The target is a CC_3452 family protein from Sphingomonadales, and the sequence shown may be only one domain of it. The binder is an antibody Fv, made of a heavy chain (HC) and a light chain (LC). Each chain is numbered sequentially from its first residue as shown, not by an antibody numbering scheme.

Target sequence: MEESFMLRAATLSLAFVAAPTFAQSYYHAEPEVQPAQARFLVRENIWRCDSRACQSARTAARPAIVCQTLVREVGRLRSFSVEGRAFAAEELESCNMRARQN

Starting antibody: VH: QVQLVQSGAEVKKPGASVKVSCRASGYTFTKGVISWVRQAPGQGLEWMGWIVPRTGVPDYSQKLQGRVTMTTDTSTNTVYMELRTLQSDDTAVYYCARIEIKYYGDDYSLRVDVWGQGTTVTVSS VL: DVVMTQSPLSLPVTLGQPASISCRSSQSLLRISGNTYLNWFQQGPGQSPRRLIYKASNRASGVPDRFSGSGSGTDFTLKISRVEAEDVGVYYCMQMSSVPVTFGGGTKVEIK

Modelled complex:
């Protein structure tokens, strides 16, 4: 007895990915230009960046201040999120206005 | 005056753990960052990680990830560093140091301004 | 990780003469903010490190003006204009522009 549909289903093998062990992704930002440093301290916030995005844990500062401080270190952002909730376009524009001018 | 005062020397056997304390005084404990640095006998300085006392959030060196835990107690203005599964090459003087955050306008800068006196940890069988 | 290379490893000096210590980083330490977090420390025998220079060229409070720091990007220098007996010890550069924080191997200054 041959089950051709079952053979196709065998392609669904999934790798197990360990979940993060701590809340390093409270803030998520996508800089327009990739930062030169992959990990660095911005005031009290430790930021970790890869080719697309930067992340950090919750801090005592308000989200708007965190964003404004970050753009002075990494330049303008395409996006900024707090617990997965993205800044609206006006909030993001207000943050990006604090970026250093060249 | 700003001070960091560390706990006393420790002698441990391989496989044990050690917990070193660093008590801050002379400044607002929740300001700044506390870094831990160790120095094996006759060797240079090695960064272990740091912790932000305001949030309790640490960042560890990759070499020590999984063996080190840093915590804070804001009621006593104290930071702790615990190193587990000790081996003989963990024998070192362990220092805490404060990274001060200086603010001016929209900007800030960082500097290391105070070191603790050091805590000798000896790991021998 | 940023590798910090100091030279020389040993620096015998004559009292009253100048001394110069080099530190090189494997990557630029300049952050977009304009800050360069290159530090210099001195460690006397049996002592904790103590601050000398922060942000490459700024003398820490209480540090004698015979100490000066200079450099940018990847090349940095600590100078002592007139070495005094109390200046003996090991000098370390350290960067914290990038994580992990990394130290140079040290330069032992001793009176010859």
């Amino acid at each position: 007895m041959e089950e051709s549909f079952m053979l196709r289903a065998a392609t669904l093998s999934l790798a197990f990915v360990a979940a993060p062990t701590f809340a390093q992704s409270y803030y998520h930002a996508e800089p327009e230009v990739q930062p030169a440093q992959a990990r660095f301290l911005v005031r009290e916030n430790i930021w970790r960046c890869d080719s697309r995005a930067c992340q950090s844990a919750r801090t005592a500062a308000r989200p708007a201040i965190v964003c404004q401080t970050l753009v002075r270190e990494v330049g303008r952002l395409r996006s900024f999120s707090v617990e997965g909730r993205a800044f609206a376009a006006e909030e993001l524009e207000s943050c990006n206005m604090r970026a250093r001018q060249n | 005056q700003v001070q960091l005062v560390q706990s006393g020397a420790e002698v441990k056997k391989p496989g044990a753990s050690v917990k070193v304390s660093c008590r801050a005084s002379g400044y607002t404990f929740t300001k700044g960052v506390i870094s831990w640095v160790r120095q094996a006998p006759g060797q240079g300085l090695e960064w272990m990680g740091w912790i932000v006392p305001r949030t309790g959030v640490p960042d560890y060196s990759q070499k020590l990830q999984g063996r080190v835990t840093m915590t804070t107690d804001t009621s006593t203005n104290t930071v702790y560093m615990e190193l587990r599964t000790l081996q003989s090459d963990d024998t070192a003087v362990y220092y805490c140091a404060r990274i001060e955050i200086k603010y001016y306008g929209d900007d800030y800068s960082l500097r290391v301004d105070v070191w603790g006196q050091g805590t000798t940890v000896t790991v021998s069988s | 990780d940023v590798v910090m290379t100091q030279s020389p490893l040993s620096l015998p000096v004559t009292l009253g003469q100048p001394a110069s210590i080099s530190c090189r980083s494997s990557q630029s330490l300049l952050r977009i903010s304009g800050n360069t977090y290159l530090n210099w420390f001195q460690q006397g025998p049996g002592q904790s490190p103590r601050r000398l220079i922060y942000k490459a060229s700024n003398r820490a409070s209480g540090v004698p003006d015979r100490f000066s720091g200079s450099g940018s990007g990847t090349d940095f220098t600590l100078k002592i204009s007139r070495v005094e007996a109390e200046d003996v010890g090991v000098y370390y550069c350290m960067q914290m522009s990038s994580v992990p924080v990394t130290f140079g191997g040290g330069t032992k200054v001793e009176i010859k």

The site combines a strand segment, R39 to V42 with I46 and R48, a helical patch around R72, E73 and V74, and nearby loops that include Q37, R43, E44 and R100. It therefore offers greasy side chains (F40, L41, V42, I46) beside many positive charges and two negative ones, E44 and E73. In the starting model, HC covers mainly the strands and the E44 loop, while LC reaches Q37, F40 and E73. All structures here are models, and every effect reported for a mutation comes from how a structure prediction model scores the interface, not from an experiment.

Problem: HC I101 sits in CDR-H3. What happens in the mutant I101F, where a branched aliphatic side chain becomes a larger aromatic one?

Solution: Predicted binding is essentially unchanged, so the parent stays the starting antibody. I101 packs against target R43 and E44, and F101 packs against the same two residues. Nearby, HC Y108 exchanges its hydrogen bond to the E73 side chain for one to the backbone of R43. A likely reading is that this spot needs a hydrophobic side chain more than a particular shape.

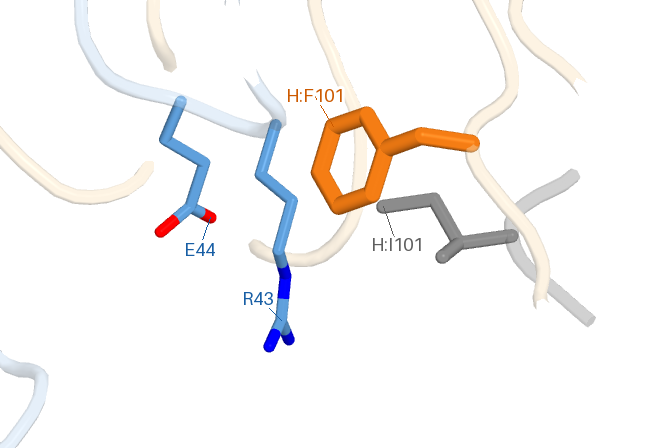
HC I101F beside target R43 and E44, with the old side chain in gray, the new one in orange and the target's residues in blue. Each close-up shows one of several predicted models, with close polar atoms joined by dashes; a bond that most other predictions lack is treated as absent in the text.

Problem: LC R31 lies in CDR-L1. What does R31N do, replacing a long, positively charged side chain with a short, neutral, polar one?

Solution: The mutation is predicted to weaken binding, and the parent is kept. R31 packs on target F40, hydrogen-bonds to the backbone of L41 and forms a salt bridge with E73. N31 keeps only a hydrogen bond to E73. In the same model, HC D106 and D107 lose their salt bridges with target R98 and R72. The simplest inference is that asparagine is too short and lacks the charge to replace what arginine does here.

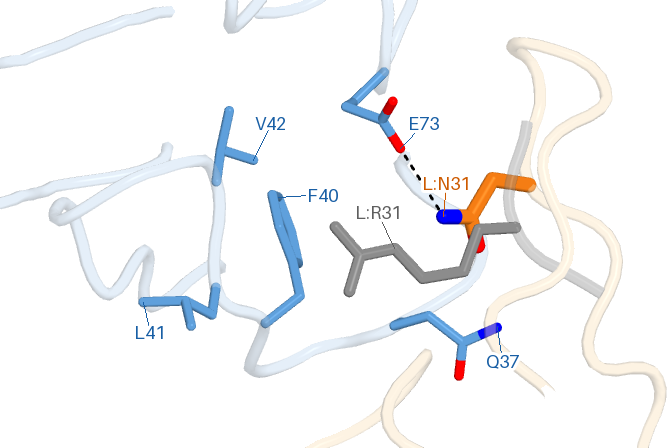
LC R31N with target residues Q37, F40, L41, V42 and E73.

Problem: The next mutant is HC T55I + LC R31L, which puts a hydrophobic residue in CDR-H2 and another in CDR-L1. How does the pair fare?

Solution: Predicted binding is much weaker, and the parent does not change. Before the change, HC T55 only grazes target R58 and T59, whereas LC R31 holds F40, the L41 backbone and E73. Neither new side chain is placed confidently enough for its contacts to be described. Leucine cannot form the salt bridge to E73, which probably contributes, but the two mutations come together and the loss cannot be divided between them.

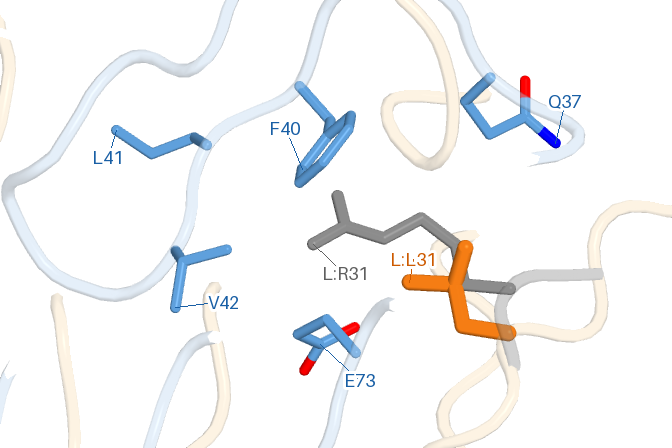
LC R31L with target residues Q37, F40, L41, V42 and E73.

Problem: LC S33 is also in CDR-L1. What follows from S33T, which keeps the hydroxyl and adds a methyl group?

Solution: The predicted effect is close to nil, and the parent carries on as before. S33 hydrogen-bonds to target E73 and, through its backbone, to R100. T33 packs on E73 instead, and neither hydrogen bond appears in the new model. HC D59 also loses its salt bridge with target R48. Perhaps the added packing offsets the lost polar contacts, though the contacts alone do not settle it.

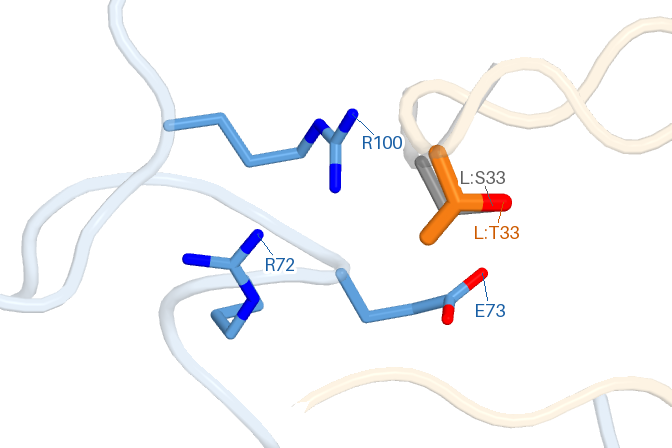
LC S33T with target residues R72, E73 and R100.

Problem: LC S97 is in CDR-L3. Does S97K, which swaps a small polar side chain for a long positive one, change the outcome?

Solution: The modelled interface neither improves nor deteriorates noticeably, so the parent is retained. S97 makes only slight contact with target Q37 and F40, while K97 packs properly on Q37. Elsewhere, HC W50 no longer packs on I46, HC R54 no longer packs on E44, and LC V99 no longer packs on F40. The gain at Q37 may be balanced by these losses.

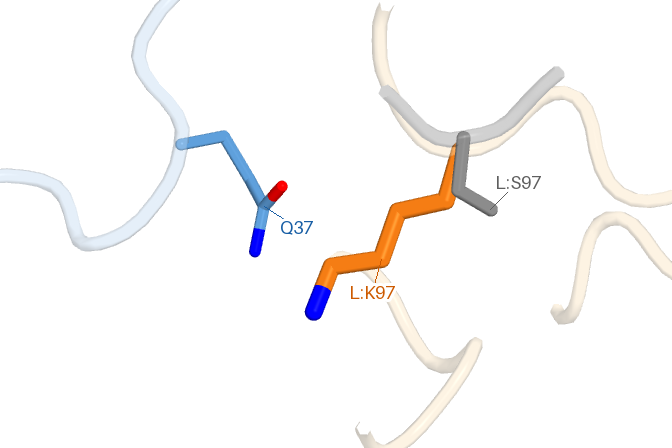
LC S97K beside target Q37.

Problem: Back at LC position 31, what does R31K do, given that lysine keeps the positive charge but has a different end group?

Solution: The mutant is predicted to bind more weakly, and the parent stands. K31 keeps the salt bridge with target E73, packs on that residue and gains a hydrogen bond to Q37. It loses R31's packing on F40 and its hydrogen bond to the backbone of L41. Since the charge pair survives, charge alone seems not to be enough. The contacts to F40 and L41 probably matter too, and N31 lacks them as well.

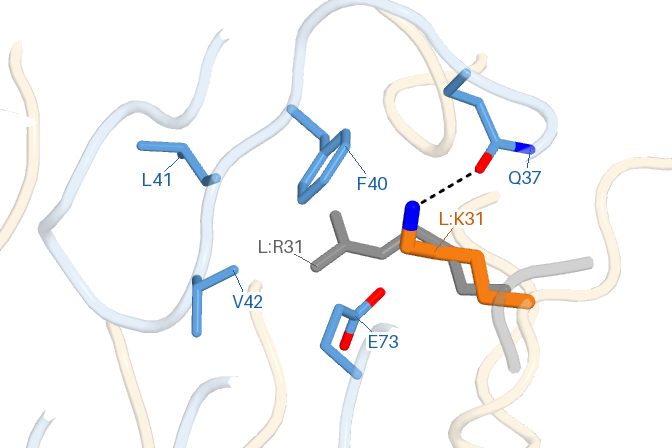
LC R31K with target residues Q37, F40, L41, V42 and E73.

Problem: The mutant HC S109T + LC I32R makes a small change in CDR-H3 and a drastic one in CDR-L1, from greasy to positively charged. What is the result?

Solution: Predicted binding is stronger, and this double mutant becomes the new parent. HC position 109 has no steady contact with the target either before or after. LC I32 packs on target E73 and V74, and R32 packs on both and also on G75. A positive charge beside E73 is a plausible source of the gain, but this result alone cannot separate the two mutations.

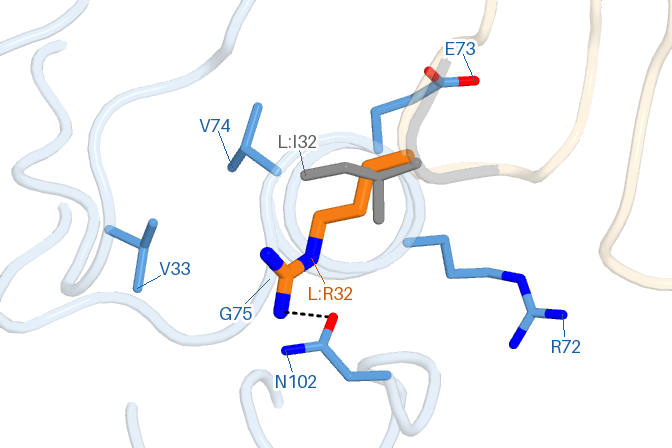
LC I32R with target residues V33, R72, E73, V74, G75 and N102.

Problem: LC S97 comes up again, this time as S97T in the new parent. What does one extra methyl group do in this part of CDR-L3?

Solution: The mutation is predicted to strengthen binding, and S97T joins the parent. S97 barely reaches target Q37 and F40, while T97 packs on Q37. In the same model LC R31 also packs on E73, and the backbone of LC S33 pairs with the backbone of R72. Better packing on Q37 cannot be the whole explanation, because K97 gains it too without a predicted benefit. The lysine model loses contacts elsewhere, and this one does not.

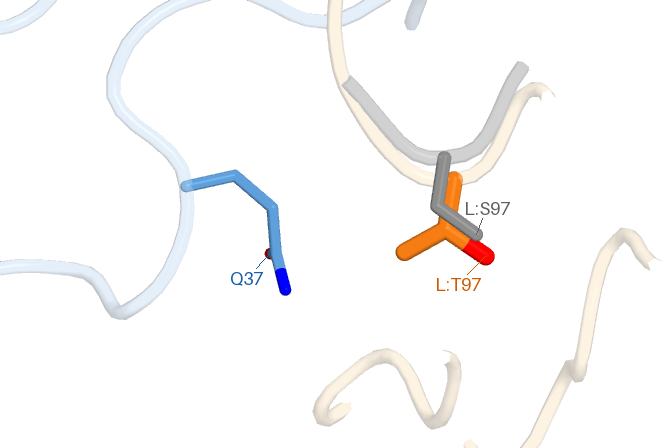
LC S97T beside target Q37.

Problem: What if LC position 32 goes back from arginine to isoleucine, as R32I, with everything else in the parent kept?

Solution: Predicted binding is weaker, so R32 stays in the parent. R32 packs on target E73, V74 and G75 and hydrogen-bonds to N102. I32 packs only on E73 and V74. This mutation stands alone, so it supports the view that arginine itself helps at this position. Its length and its charge near E73 are the likely reasons.

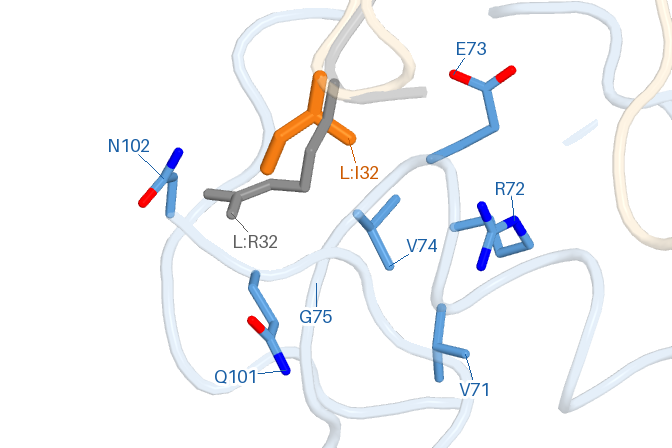
LC R32I with target residues V71, R72, E73, V74, G75, Q101 and N102.

Problem: LC V99 is in CDR-L3. What does V99A do when it trims the side chain down to a single methyl group?

Solution: The modelled interface improves, and V99A is carried into the parent. The listed contacts are the same before and after: residue 99 pairs backbone to backbone with target R39 and packs on R39. The contacts therefore do not explain the gain. They do show that the smaller side chain leaves the backbone pairing in place.

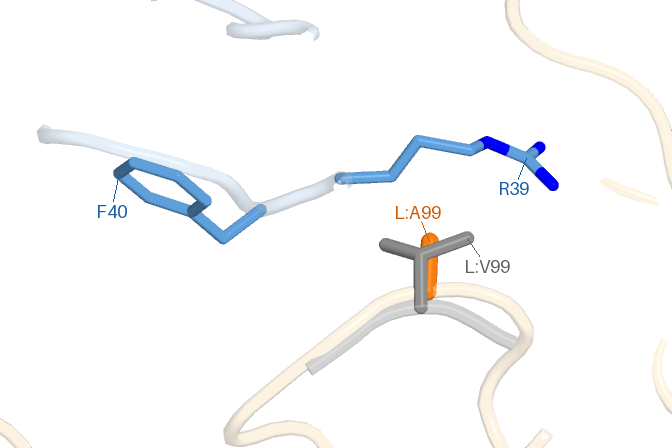
LC V99A with target residues R39 and F40.

Problem: HC W50 lies in CDR-H2. How does W50Y behave, with a smaller aromatic ring that carries a hydroxyl?

Solution: There is no clear predicted change, and the parent keeps W50. The tryptophan packs on target L41, while Y50 packs on I46. Both target residues are hydrophobic, so one greasy contact seems to stand in for the other. An aromatic side chain of either size appears to be accepted.

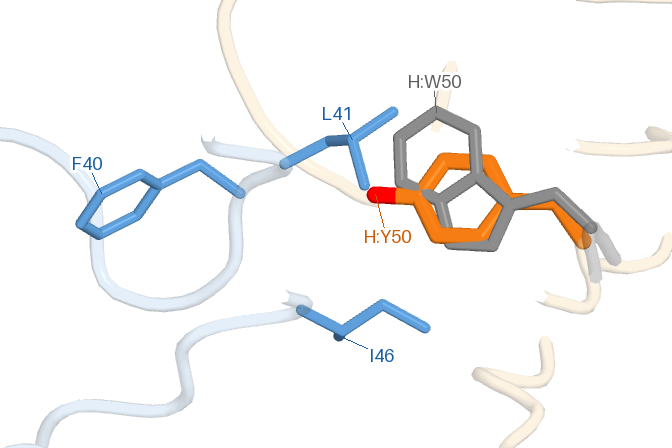
HC W50Y with target residues F40, L41 and I46.

Problem: The mutant LC R31I + P100N alters two loops of the light chain, placing a branched hydrophobic residue in CDR-L1 and a polar one in CDR-L3. What does it do?

Solution: The predicted effect is strongly negative, and the parent is unchanged. R31 packs on target F40 and E73, hydrogen-bonds to the L41 backbone and forms a salt bridge with E73. I31 merely brushes Q37 and E73. Position 100 touches R39 only lightly with either residue. LC S33 also loses its backbone pairing with R72, and LC T97 its packing on Q37. Losing the arginine's charge and reach is a probable contributor, but the share due to P100N remains unknown.

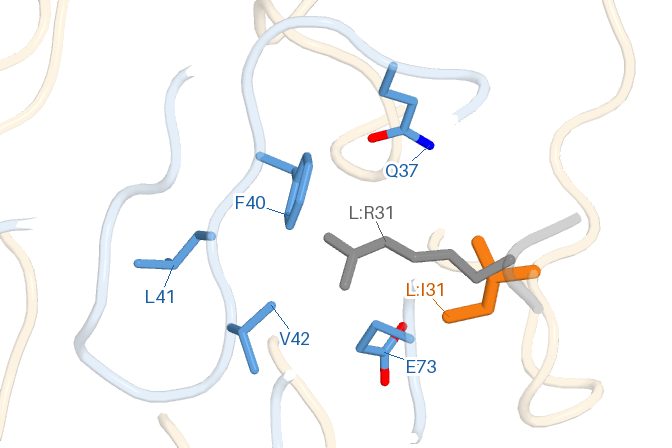
LC R31I with target residues Q37, F40, L41, V42 and E73.

Problem: LC S98 is another CDR-L3 residue. What does S98E do, introducing a longer, negatively charged side chain?

Solution: Predicted binding stays level, and the parent keeps S98. Both S98 and E98 pack on target Q37, and no salt bridge appears. Without a charged partner in the model, the new negative charge probably has little to work with.

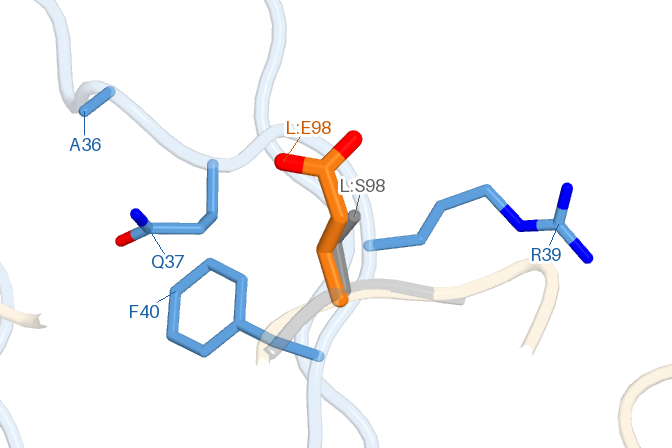
LC S98E with target residues A36, Q37, R39 and F40.

Problem: HC T55 in CDR-H2 is now changed on its own, as T55N. Does a more polar side chain alter the interface?

Solution: The predicted effect is neutral, and the parent is kept. T55 makes only faint contact with target R58 and T59, whereas N55 hydrogen-bonds to the backbone of R58. The new bond brings no predicted gain, perhaps because it lies on a loop that contributes little here.

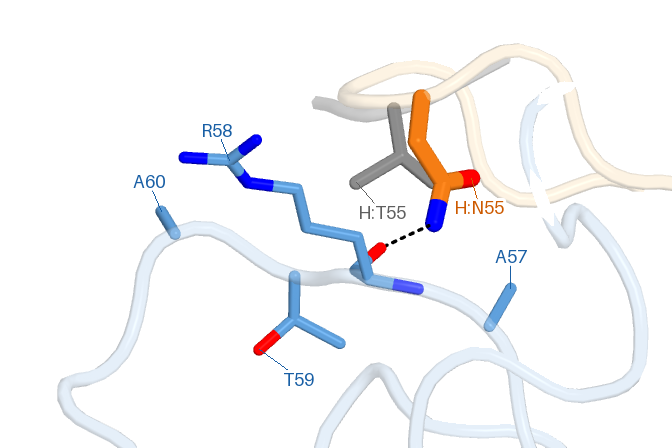
HC T55N with target residues A57, R58, T59 and A60.

Problem: HC Y103 is in CDR-H3. What happens in Y103T, where a large aromatic side chain gives way to a small one?

Solution: Predicted binding is about the same, and the parent again stays as it is. Y103 packs on target R43, and so does T103. The aromatic ring therefore seems dispensable at this position, at least in the model.

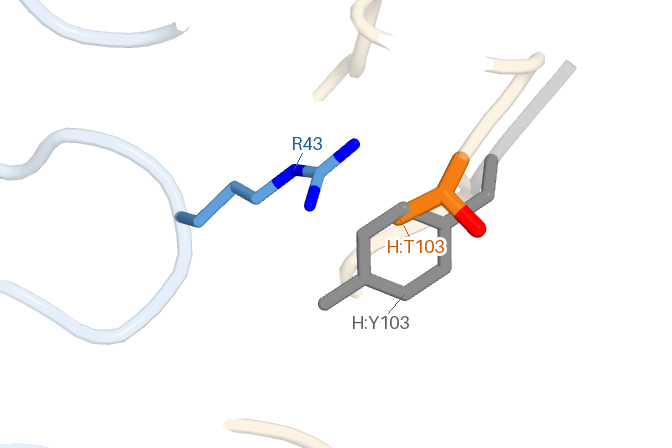
HC Y103T beside target R43.

The overall best is the parent that carries HC S109T and LC I32R, S97T and V99A. Its predicted binding is far stronger than that of the starting antibody, and its interface is modelled with confidence.

Final antibody: VH: QVQLVQSGAEVKKPGASVKVSCRASGYTFTKGVISWVRQAPGQGLEWMGWIVPRTGVPDYSQKLQGRVTMTTDTSTNTVYMELRTLQSDDTAVYYCARIEIKYYGDDYTLRVDVWGQGTTVTVSS VL: DVVMTQSPLSLPVTLGQPASISCRSSQSLLRRSGNTYLNWFQQGPGQSPRRLIYKASNRASGVPDRFSGSGSGTDFTLKISRVEAEDVGVYYCMQMTSAPVTFGGGTKVEIK

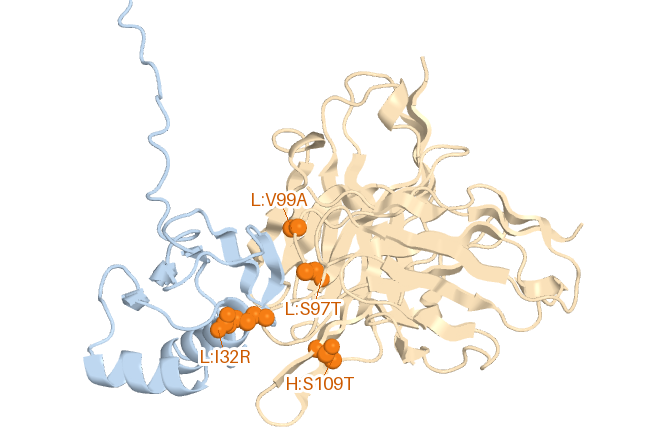
The whole final complex, with the target in pale blue, the binder in pale orange and the side chains that differ from the start as orange spheres.

What does this target want from a binder? The predictions favor two neighboring arginines in CDR-L1. At LC 31, arginine packs on target F40 and E73, bonds to the L41 backbone and pairs with E73. Asparagine and lysine are each predicted to be weaker there, and leucine and isoleucine appear in much weaker double mutants. At LC 32, arginine is favored over isoleucine, alongside E73, V74, G75 and N102.

In CDR-L3, the predictions favor a small threonine at LC 97 against Q37, where lysine brings no gain. They also favor alanine at LC 99, where the backbone pairs with R39, although the reason for that gain is unclear. LC 98 tolerates serine or glutamate.

On the heavy chain, the final model keeps aromatic or aliphatic residues over the greasy strand, with W50 and L110 on L41, and acids facing the target's arginines, with D59 on R39 and R48 and D106 on R98. R54 pairs with E44. Of these, only W50 is tested, and tyrosine serves about as well. HC 101 accepts isoleucine or phenylalanine, HC 103 tyrosine or threonine, and HC 55 threonine or asparagine. The benefit of threonine at HC 109 is never isolated.

The clearest thing to avoid is giving up the arginine at LC 31, even for another positive charge. Removing the one at LC 32 is also disfavored. Adding a contact is no guarantee of a predicted gain, as K97 and N55 both show.